Q: What are the starting sequences, and how does the binder sit?

A: The target is a LamG domain-containing protein from Streptomyces: MAYTLATWVRLDGTPAAWTRIFDIGTGVTAHMFLTPVADSGKLRSAVTAGGGGAEQRIEAAPLPTGQWVHVAVAYGTGTAVLYDGGREVGRDTAVTVEPVHFGNHLRAGYLGRSRYPDPYLKAAFDDFRVYGRTLSGNEVATLPRN

The starting design is an 88-residue minibinder: EFLFTLRFFIEADEGVGFFLNLDDLFESDNLKEALKKVFKDTKKELKKIAKEVKKKGGKPKVKLEQTATRKDGDKKTTVTFSEEITIN

Computed backbone of the complex, before any changes:
Amino acid sequence: MAYTLATWVRLDGTPAAWTRIFDIGTGVTAHMFLTPVADSGKLRSAVTAGGGGAEQRIEAAPLPTGQWVHVAVAYGTGTAVLYDGGREVGRDTAVTVEPVHFGNHLRAGYLGRSRYPDPYLKAAFDDFRVYGRTLSGNEVATLPRN
Amino acid sequence: EFLFTLRFFIEADEGVGFFLNLDDLFESDNLKEALKKVFKDTKKELKKIAKEVKKKGGKPKVKLEQTATRKDGDKKTTVTFSEEITIN
């Protein structure tokens, strides 16, 4: 089982650390999220089935503020890939958290909010999508135009 | 195969919450009714956030559209709900 999550986002000001673009899961034990600013100052995608201490992470250069950007995370088959503007900006090929951990038990998602008591993200969102498969890099590249 | 799309626009200083309820969307015998419940719950959450934005002097613009497409064997079903949300 695999997922791809994608959205347009416009960051309205400098984001605070640990704000979320999205945070999807059944709690903080098993969830996946994208933060524009991790403790490293970088864009971070994370997935875990064992809470914060078991996160499997991808980091990339920060997103620009004040403009619409397209972001996506394609997840499945031992791999997670992070996209900015339809272009791959990071990859983890050693992912052991399986999408089946989130399958029939996903109940809620947040845009701009964390499942932890982190600050809210000042942002606008458009066209958030969840695909039930891993989109290819070519498919993700088409999303900003469609 | 499954695609869920959430399209909304809100200019806000705060994030938004929404409900996916993917268990319901994957497994319901009636995708339309399952998405209707998701749409209703998401609309309530967006209204709360838009009121907070308005209280802070913001100008919320809220339009919510949700589409789910699900393939069950050879049958493909697409359902869409859309509404402009009025904040008072």
């Amino acid at each position: 089982m695999a997922y791809t999550l994608a959205t347009w986002v416009r960051l309205d000001g400098t984001p605070a650390a640990w704000t979320r673009i999205f945070d999807i899961g059944t709690g903080v034990t098993a969830h996946m999220f994208l933060t524009p600013v991790a403790d490293s100052g970088k864009l971070r995608s994370a997935v875990t089935a064992g809470g914060g201490g078991a996160e499997q992470r991808i980091e990339a250069a920060p997103l620009p503020t004040g403009q619409w950007v397209h972001v996506a995370v394609a997840y499945g088959t031992g791999t997670a890939v992070l996209y900015d503007g339809g272009r791959e900006v990071g990859r983890d090929t050693a992912v052991t958290v399986e999408p089946v951990h989130f399958g029939n038990h996903l109940r809620a998602g947040y845009l701009g909010r964390s499942r932890y008591p982190d600050p809210y993200l000042k942002a606008a969102f458009d066209d958030f999508r969840v695909y039930g498969r891993t989109l290819s890099g070519n498919e993700v590249a088409t999303l900003p135009r469609n | 195969e499954f695609l869920f799309t959430l399209r909304f626009f809100i200019e806000a200083d705060e994030g938004v919450g929404f409900f996916l309820n993917l268990d319901d969307l994957f497994e319901s015998d009636n995708l339309k009714e399952a998405l209707k419940k998701v749409f209703k719950d998401t609309k309530k959450e967006l209204k709360k956030i838009a009121k907070e934005v308005k209280k802070k002097g913001g100008k919320p613009k809220v339009k919510l559209e949700q589409t789910a497409t699900r393939k069950d064997g050879d049958k493909k079903t697409t359902v869409t709900f859309s509404e402009e949300i009025t904040i008072n």

All structures and binding outcomes here are computational estimates, and none has been measured. The binder's first strand pairs with the target's backbone at Phe128, Val130 and Gly132, and its second strand pairs with target Leu111. Binder Phe8 and Phe18 both rest against that leucine, with salt bridges around the edges.

Q: The first trial is L20F. What happens?

A: Binder Leu20, in a loop, only grazes target residues 107 to 109 and Phe128. The swap is predicted to be neutral, so the starting design remains the baseline. Phenylalanine lies against those residues plus target Ile24, Tyr110 and Leu111, and its backbone bonds to Gly109, yet the extra contact brings no clear gain.

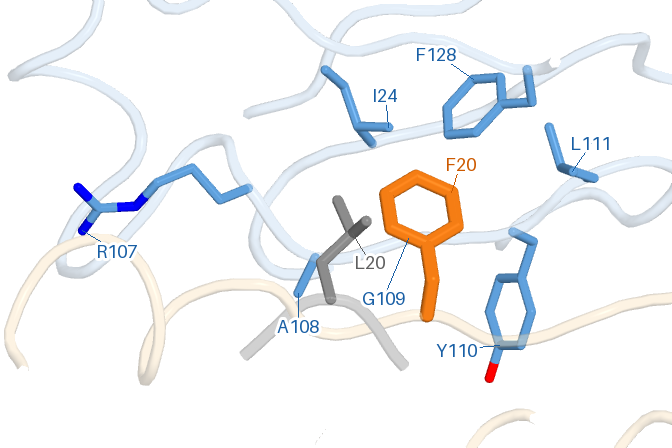
L20F with target Ile24, Arg107 to Leu111 and Phe128; old side chains are gray, new ones orange and target residues blue. Throughout, dashed lines are the polar contacts of just the one model drawn; the text follows the consensus of the predictions, so the two can differ.

Q: What about F26L?

A: Binder Phe26, in the first helix, brushes target Tyr3. The design is predicted to bind better and becomes the baseline. Leu26 meets target Met1, while binder Leu20 gains a backbone bond to target Arg107 and binder Arg7 a salt bridge to target Asp126, though some other contacts lapse. The smaller side chain may let this region settle.

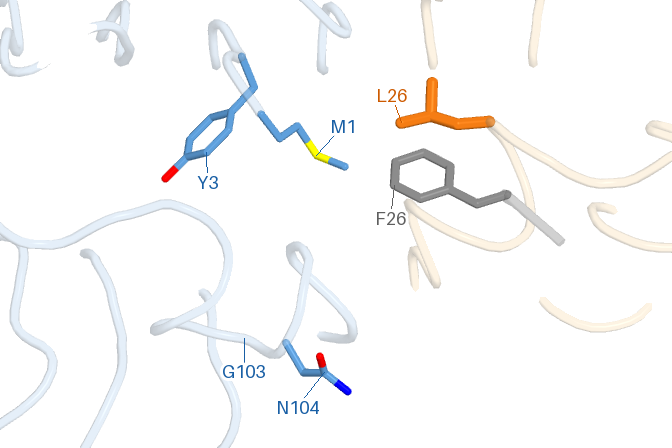
F26L with target Met1, Tyr3, Gly103 and Asn104.

Q: And L22Y, in the same helix?

A: Binder Leu22 contacts target Met1, His105 and Leu106, with a backbone bond to His105. The modelled interface improves, and Tyr22 joins the baseline. It gives up Met1 but reaches target Val130 and Gly132, and the backbone bond moves to Leu106. The long ring probably helps by spanning the target's loop and strand.

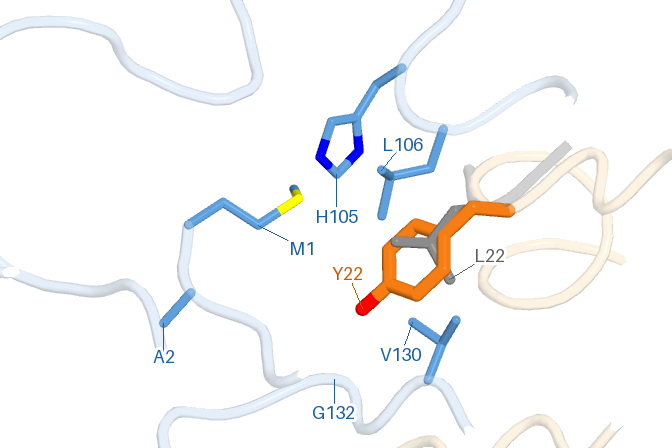
L22Y with target Met1, Ala2, His105, Leu106, Val130 and Gly132.

Q: What does E52L do?

A: Binder Glu52, in the second helix, sits just within reach of target Arg113. The swap is expected to reduce affinity sharply. Leucine finds no lasting partner, binder Glu14 and Ile49 lose Arg113, and binder Val16 loses its packing on target Leu111. The negative charge may help hold the arginine in place.

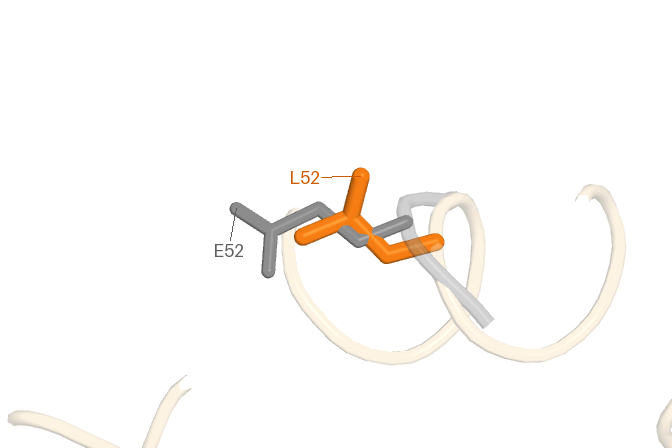
E52L, with the old binder overlaid on the new pose and no target residue near enough to draw.

Q: How does F19Y fare?

A: Binder Phe19, on the second strand, rests on target Ala108. The calculation disfavors the swap. Tyrosine keeps that contact, but the binder again loses contacts with target Arg113 and Leu111. The added hydroxyl may disturb how the strand sits, though the local contacts do not show how.

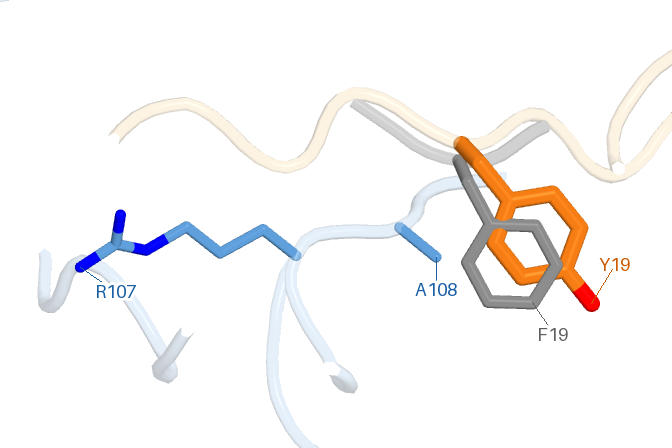
F19Y with target Arg107 and Ala108.

Q: And F4N, on the first strand?

A: Binder Phe4 makes a backbone hydrogen bond to target Val130. The variant is predicted to bind worse. Asparagine keeps the bond, but it is small, polar and a poor strand former, so it plausibly supports the pairing less well.

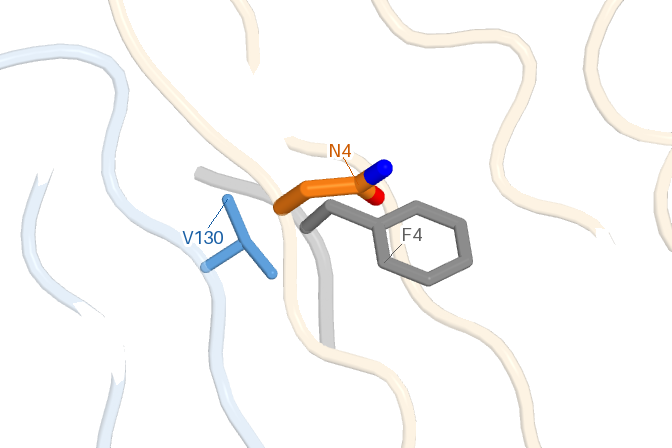
F4N with target Val130.

Q: What comes of E1R?

A: In this baseline, binder Glu1 makes only glancing contact with target Arg133. The swap is predicted to be deleterious. Arg1 is similarly loose, so the contacts explain little, but repulsion between the arginines is a reasonable guess.

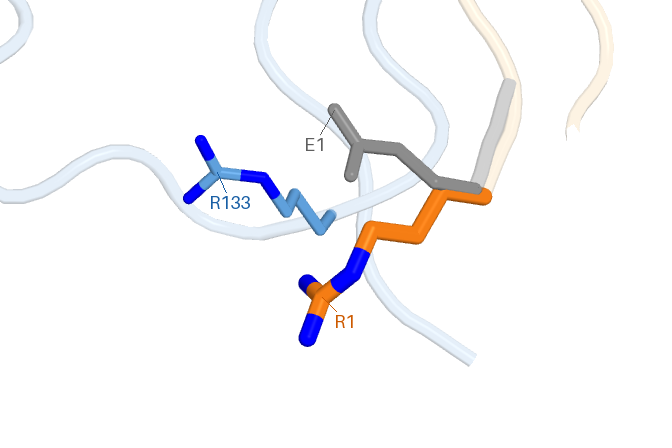
E1R with target Arg133.

Q: What about L6F?

A: Binder Leu6 lies against target Phe128 and pairs with its backbone. The modelled interface deteriorates badly. Phenylalanine keeps both interactions, but binder Glu14, Val16 and Tyr22 lose contacts with target Arg113, Leu111 and Val130, respectively. The ring is probably too bulky here, with effects that spread across the interface.

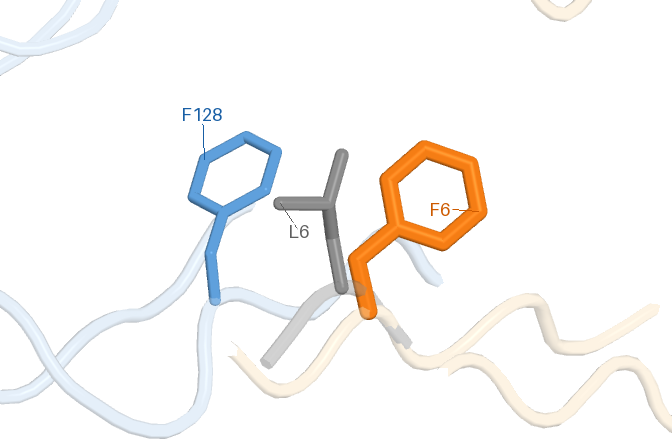
L6F with target Phe128.

Q: How does Y22M compare with the baseline?

A: Binder Tyr22 touches target His105, Leu106, Val130 and Gly132. Methionine is expected to reduce affinity. It retains only Leu106 and Val130, and the backbone bond to Leu106 disappears. A flexible chain seems to cover this patch less well than a ring.

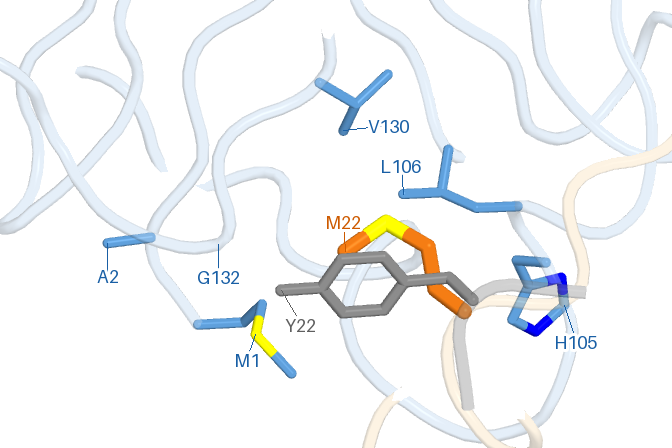
Y22M with target Met1, Ala2, His105, Leu106, Val130 and Gly132.

Q: What happens with T5R and D24E together?

A: Binder Thr5 leans on target Arg129, while binder Asp24 has no stable target contact. The pair is favored by the calculation, and both swaps enter the baseline. Arg5 forms a salt bridge with target Asp127 and still lies along Arg129, despite their like charges. Glu24 finds no partner, and binder Tyr22 lets go of target Val130. The salt bridge is a plausible cause, but neither swap is tested alone.

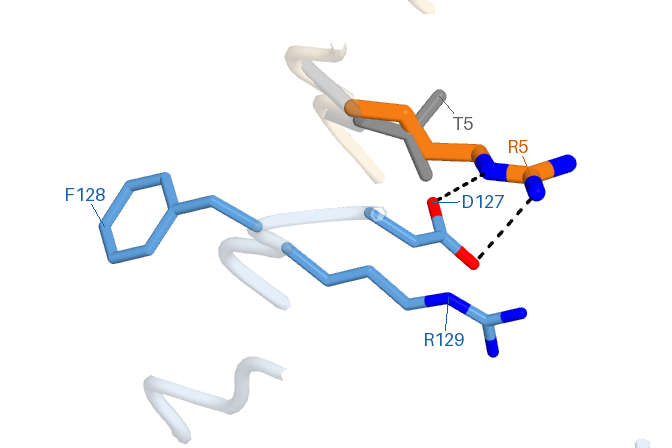
T5R with target Asp127, Phe128 and Arg129.

Q: And L6Q with T86S?

A: Binder Leu6 still sits on target Phe128, and binder Thr86, on the fourth strand, has no steady contact with the target. This variant is predicted to bind far worse. Gln6 makes backbone bonds to target Asp127 and Phe128 but loses the side-chain packing, while Ser86 stays uninvolved. A polar group at a hydrophobic spot is the likely problem, though this trial cannot separate the swaps.

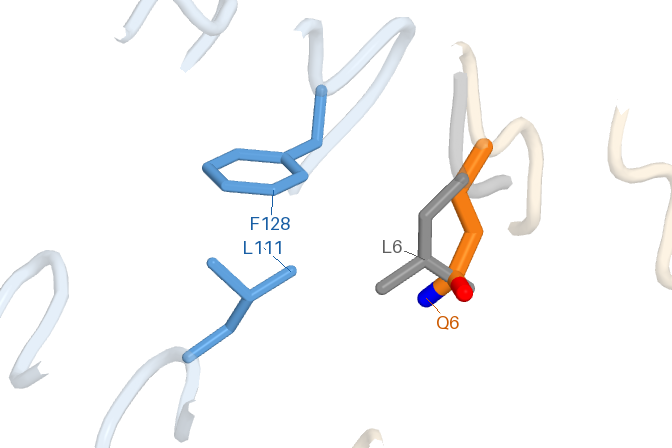
L6Q, from the pair with T86S, beside target Leu111 and Phe128.

Q: What does F2M do?

A: Binder Phe2 covers target Gly132 and bonds to its backbone. The modelled interface deteriorates. Methionine keeps the bond but not the packing, and binder Asp23 loses a hydrogen bond to target His105. Gains elsewhere, including a salt bridge from binder Glu1 to target Arg133, do not compensate. A flat ring probably suits the backbone that glycine leaves exposed.

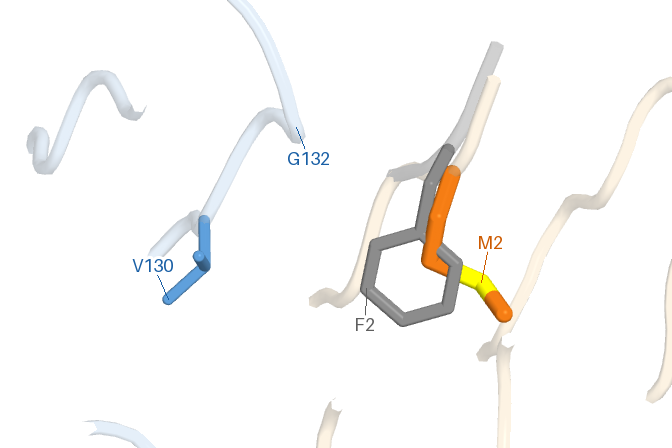
F2M with target Val130 and Gly132.

Q: What about L6Q with E33D?

A: Binder Leu6 contacts target Phe128, while binder Glu33, in the second helix, holds no target residue. The pair is predicted to be strongly deleterious. Gln6 again bonds through its backbone without packing, Asp33 gains nothing, and binder Val16 and Leu20 slip off target Leu111 and Leu106. Suspicion falls on the swap shared by both pairs.

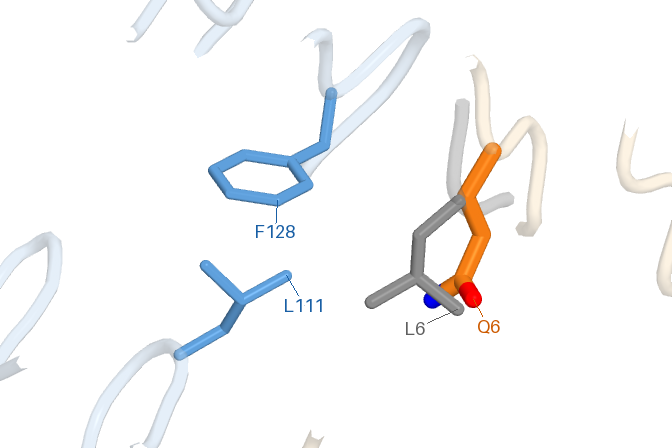
L6Q, from the pair with E33D, beside target Leu111 and Phe128.

Q: How does Y22L fare?

A: Binder Tyr22 now lies against target Tyr3, His105, Leu106 and Gly132. Restoring leucine is disfavored by the calculation. It barely reaches Leu106, which supports the idea that this position benefits from the ring's length and breadth.

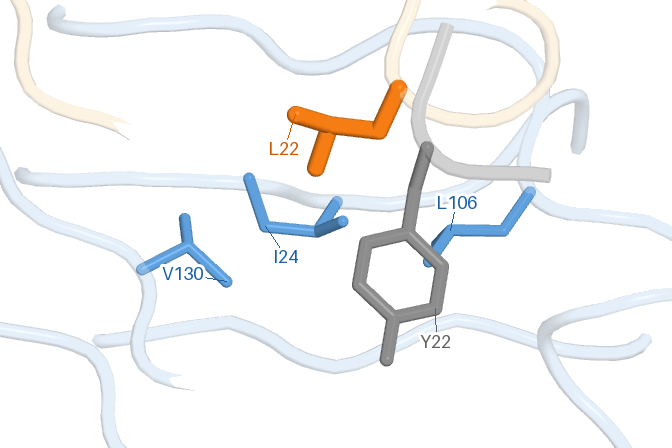
Y22L with target Ile24, Leu106 and Val130, the old binder overlaid on the new pose.

Q: And L20A?

A: Binder Leu20 by now nestles against target Leu106 and Val130, with a backbone bond to Arg107. The swap is expected to reduce affinity greatly. Alanine keeps none of this, bonding instead to the backbone of target Gly109. The binder shifts, and its Val16 unpairs from target Leu111. Since phenylalanine is tolerated in an earlier baseline, hydrophobic bulk seems to be what counts.

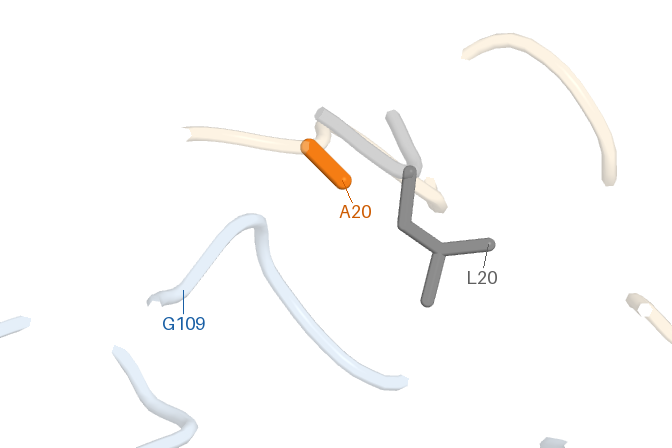
L20A with target Gly109, the old binder overlaid on the new pose.

Q: What does L6Q do alone?

A: Binder Leu6 starts from the same packing and backbone bond with target Phe128. The design is predicted to bind much worse. Gln6 retains only backbone bonds, the pose moves, and binder Val16 comes away from target Leu111. This swap is therefore enough for a large predicted loss. Together with L6F, it suggests the site selects for both size and hydrophobicity.

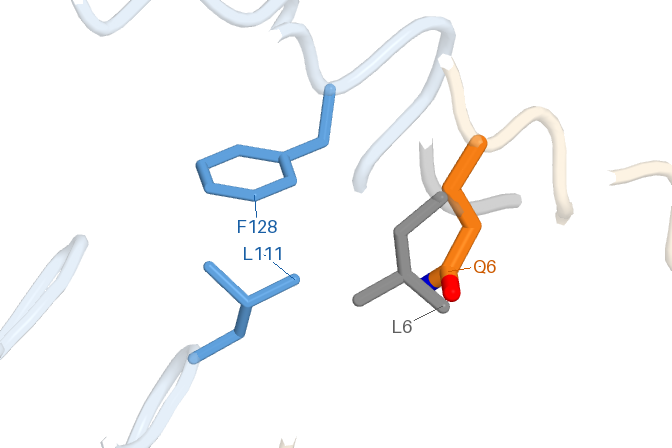
L6Q with target Leu111 and Phe128.

Q: What about V53I?

A: Binder Val53, in the second helix, has no lasting target contact. The modelled interface is essentially unchanged, and the baseline stays. Isoleucine makes no contact either, so its extra carbon probably matters little.

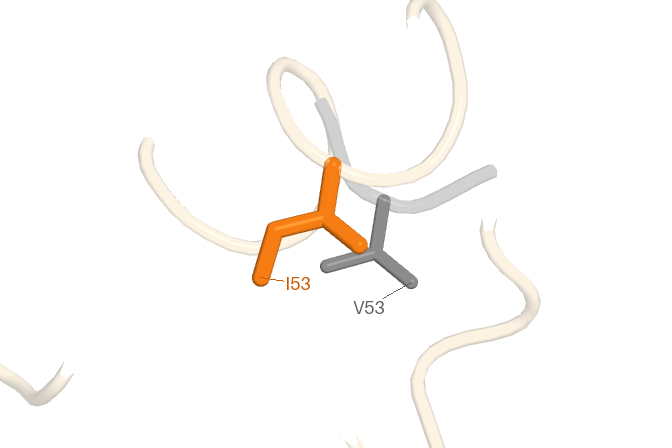
V53I, with no target residue near enough to draw.

Q: And E83D?

A: Binder Glu83, on the fourth strand, does not engage the target. The swap is predicted to be neutral and is not kept. Aspartate preserves the charge and likewise has no target partner.

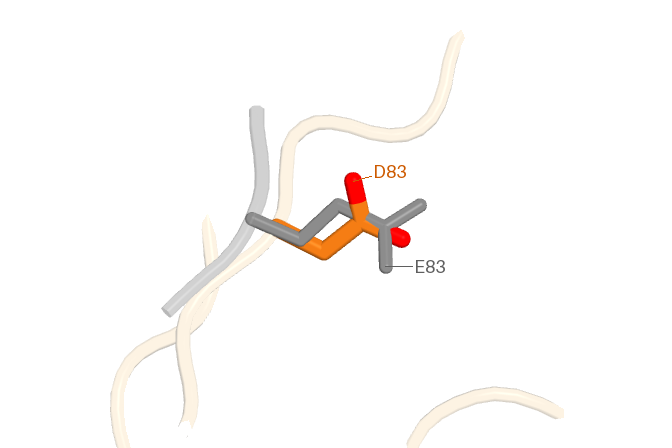
E83D, with no target residue near enough to draw.

Q: Which design comes out best overall?

A: The one carrying F26L, L22Y, T5R and D24E. It has a confidently modelled interface and is predicted to bind far better than the start: EFLFRLRFFIEADEGVGFFLNYDELLESDNLKEALKKVFKDTKKELKKIAKEVKKKGGKPKVKLEQTATRKDGDKKTTVTFSEEITIN

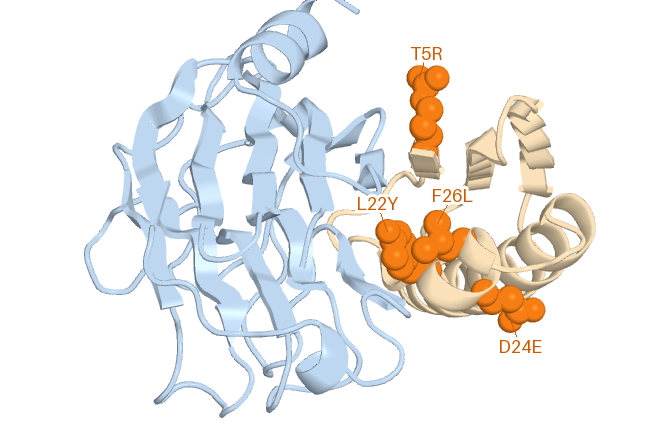
The final complex, with the target pale blue, the binder pale orange and side chains that differ from the start as orange spheres.

Q: So what does this target want from a binder?

A: The predictions favor backbone pairing along target Phe128 to Gly132 and Arg107 to Leu111, supported by well-fitted hydrophobic side chains. On the binder, that means leucine at 6 against target Phe128, a large nonpolar residue at 20, and tyrosine at 22 beside target His105 and Leu106. Phenylalanine is preferred at binder positions 2, 4 and 19, and leucine at 26. Binder Phe8, Val16 and Phe18 surround target Leu111, although no trial tests them.

At the edges, the calculation favors glutamate at binder positions 1 and 52, near target Arg133 and Arg113. Binder Arg5 facing target Asp127 also looks useful, though it is favored only in company with Glu24.

The predictions argue against a polar or oversized side chain at binder position 6, a tiny one at 20, losing the rings at 2, 4 or 22, adding a hydroxyl at 19, and removing the negative charges near those target arginines. Conservative swaps away from the interface make little predicted difference.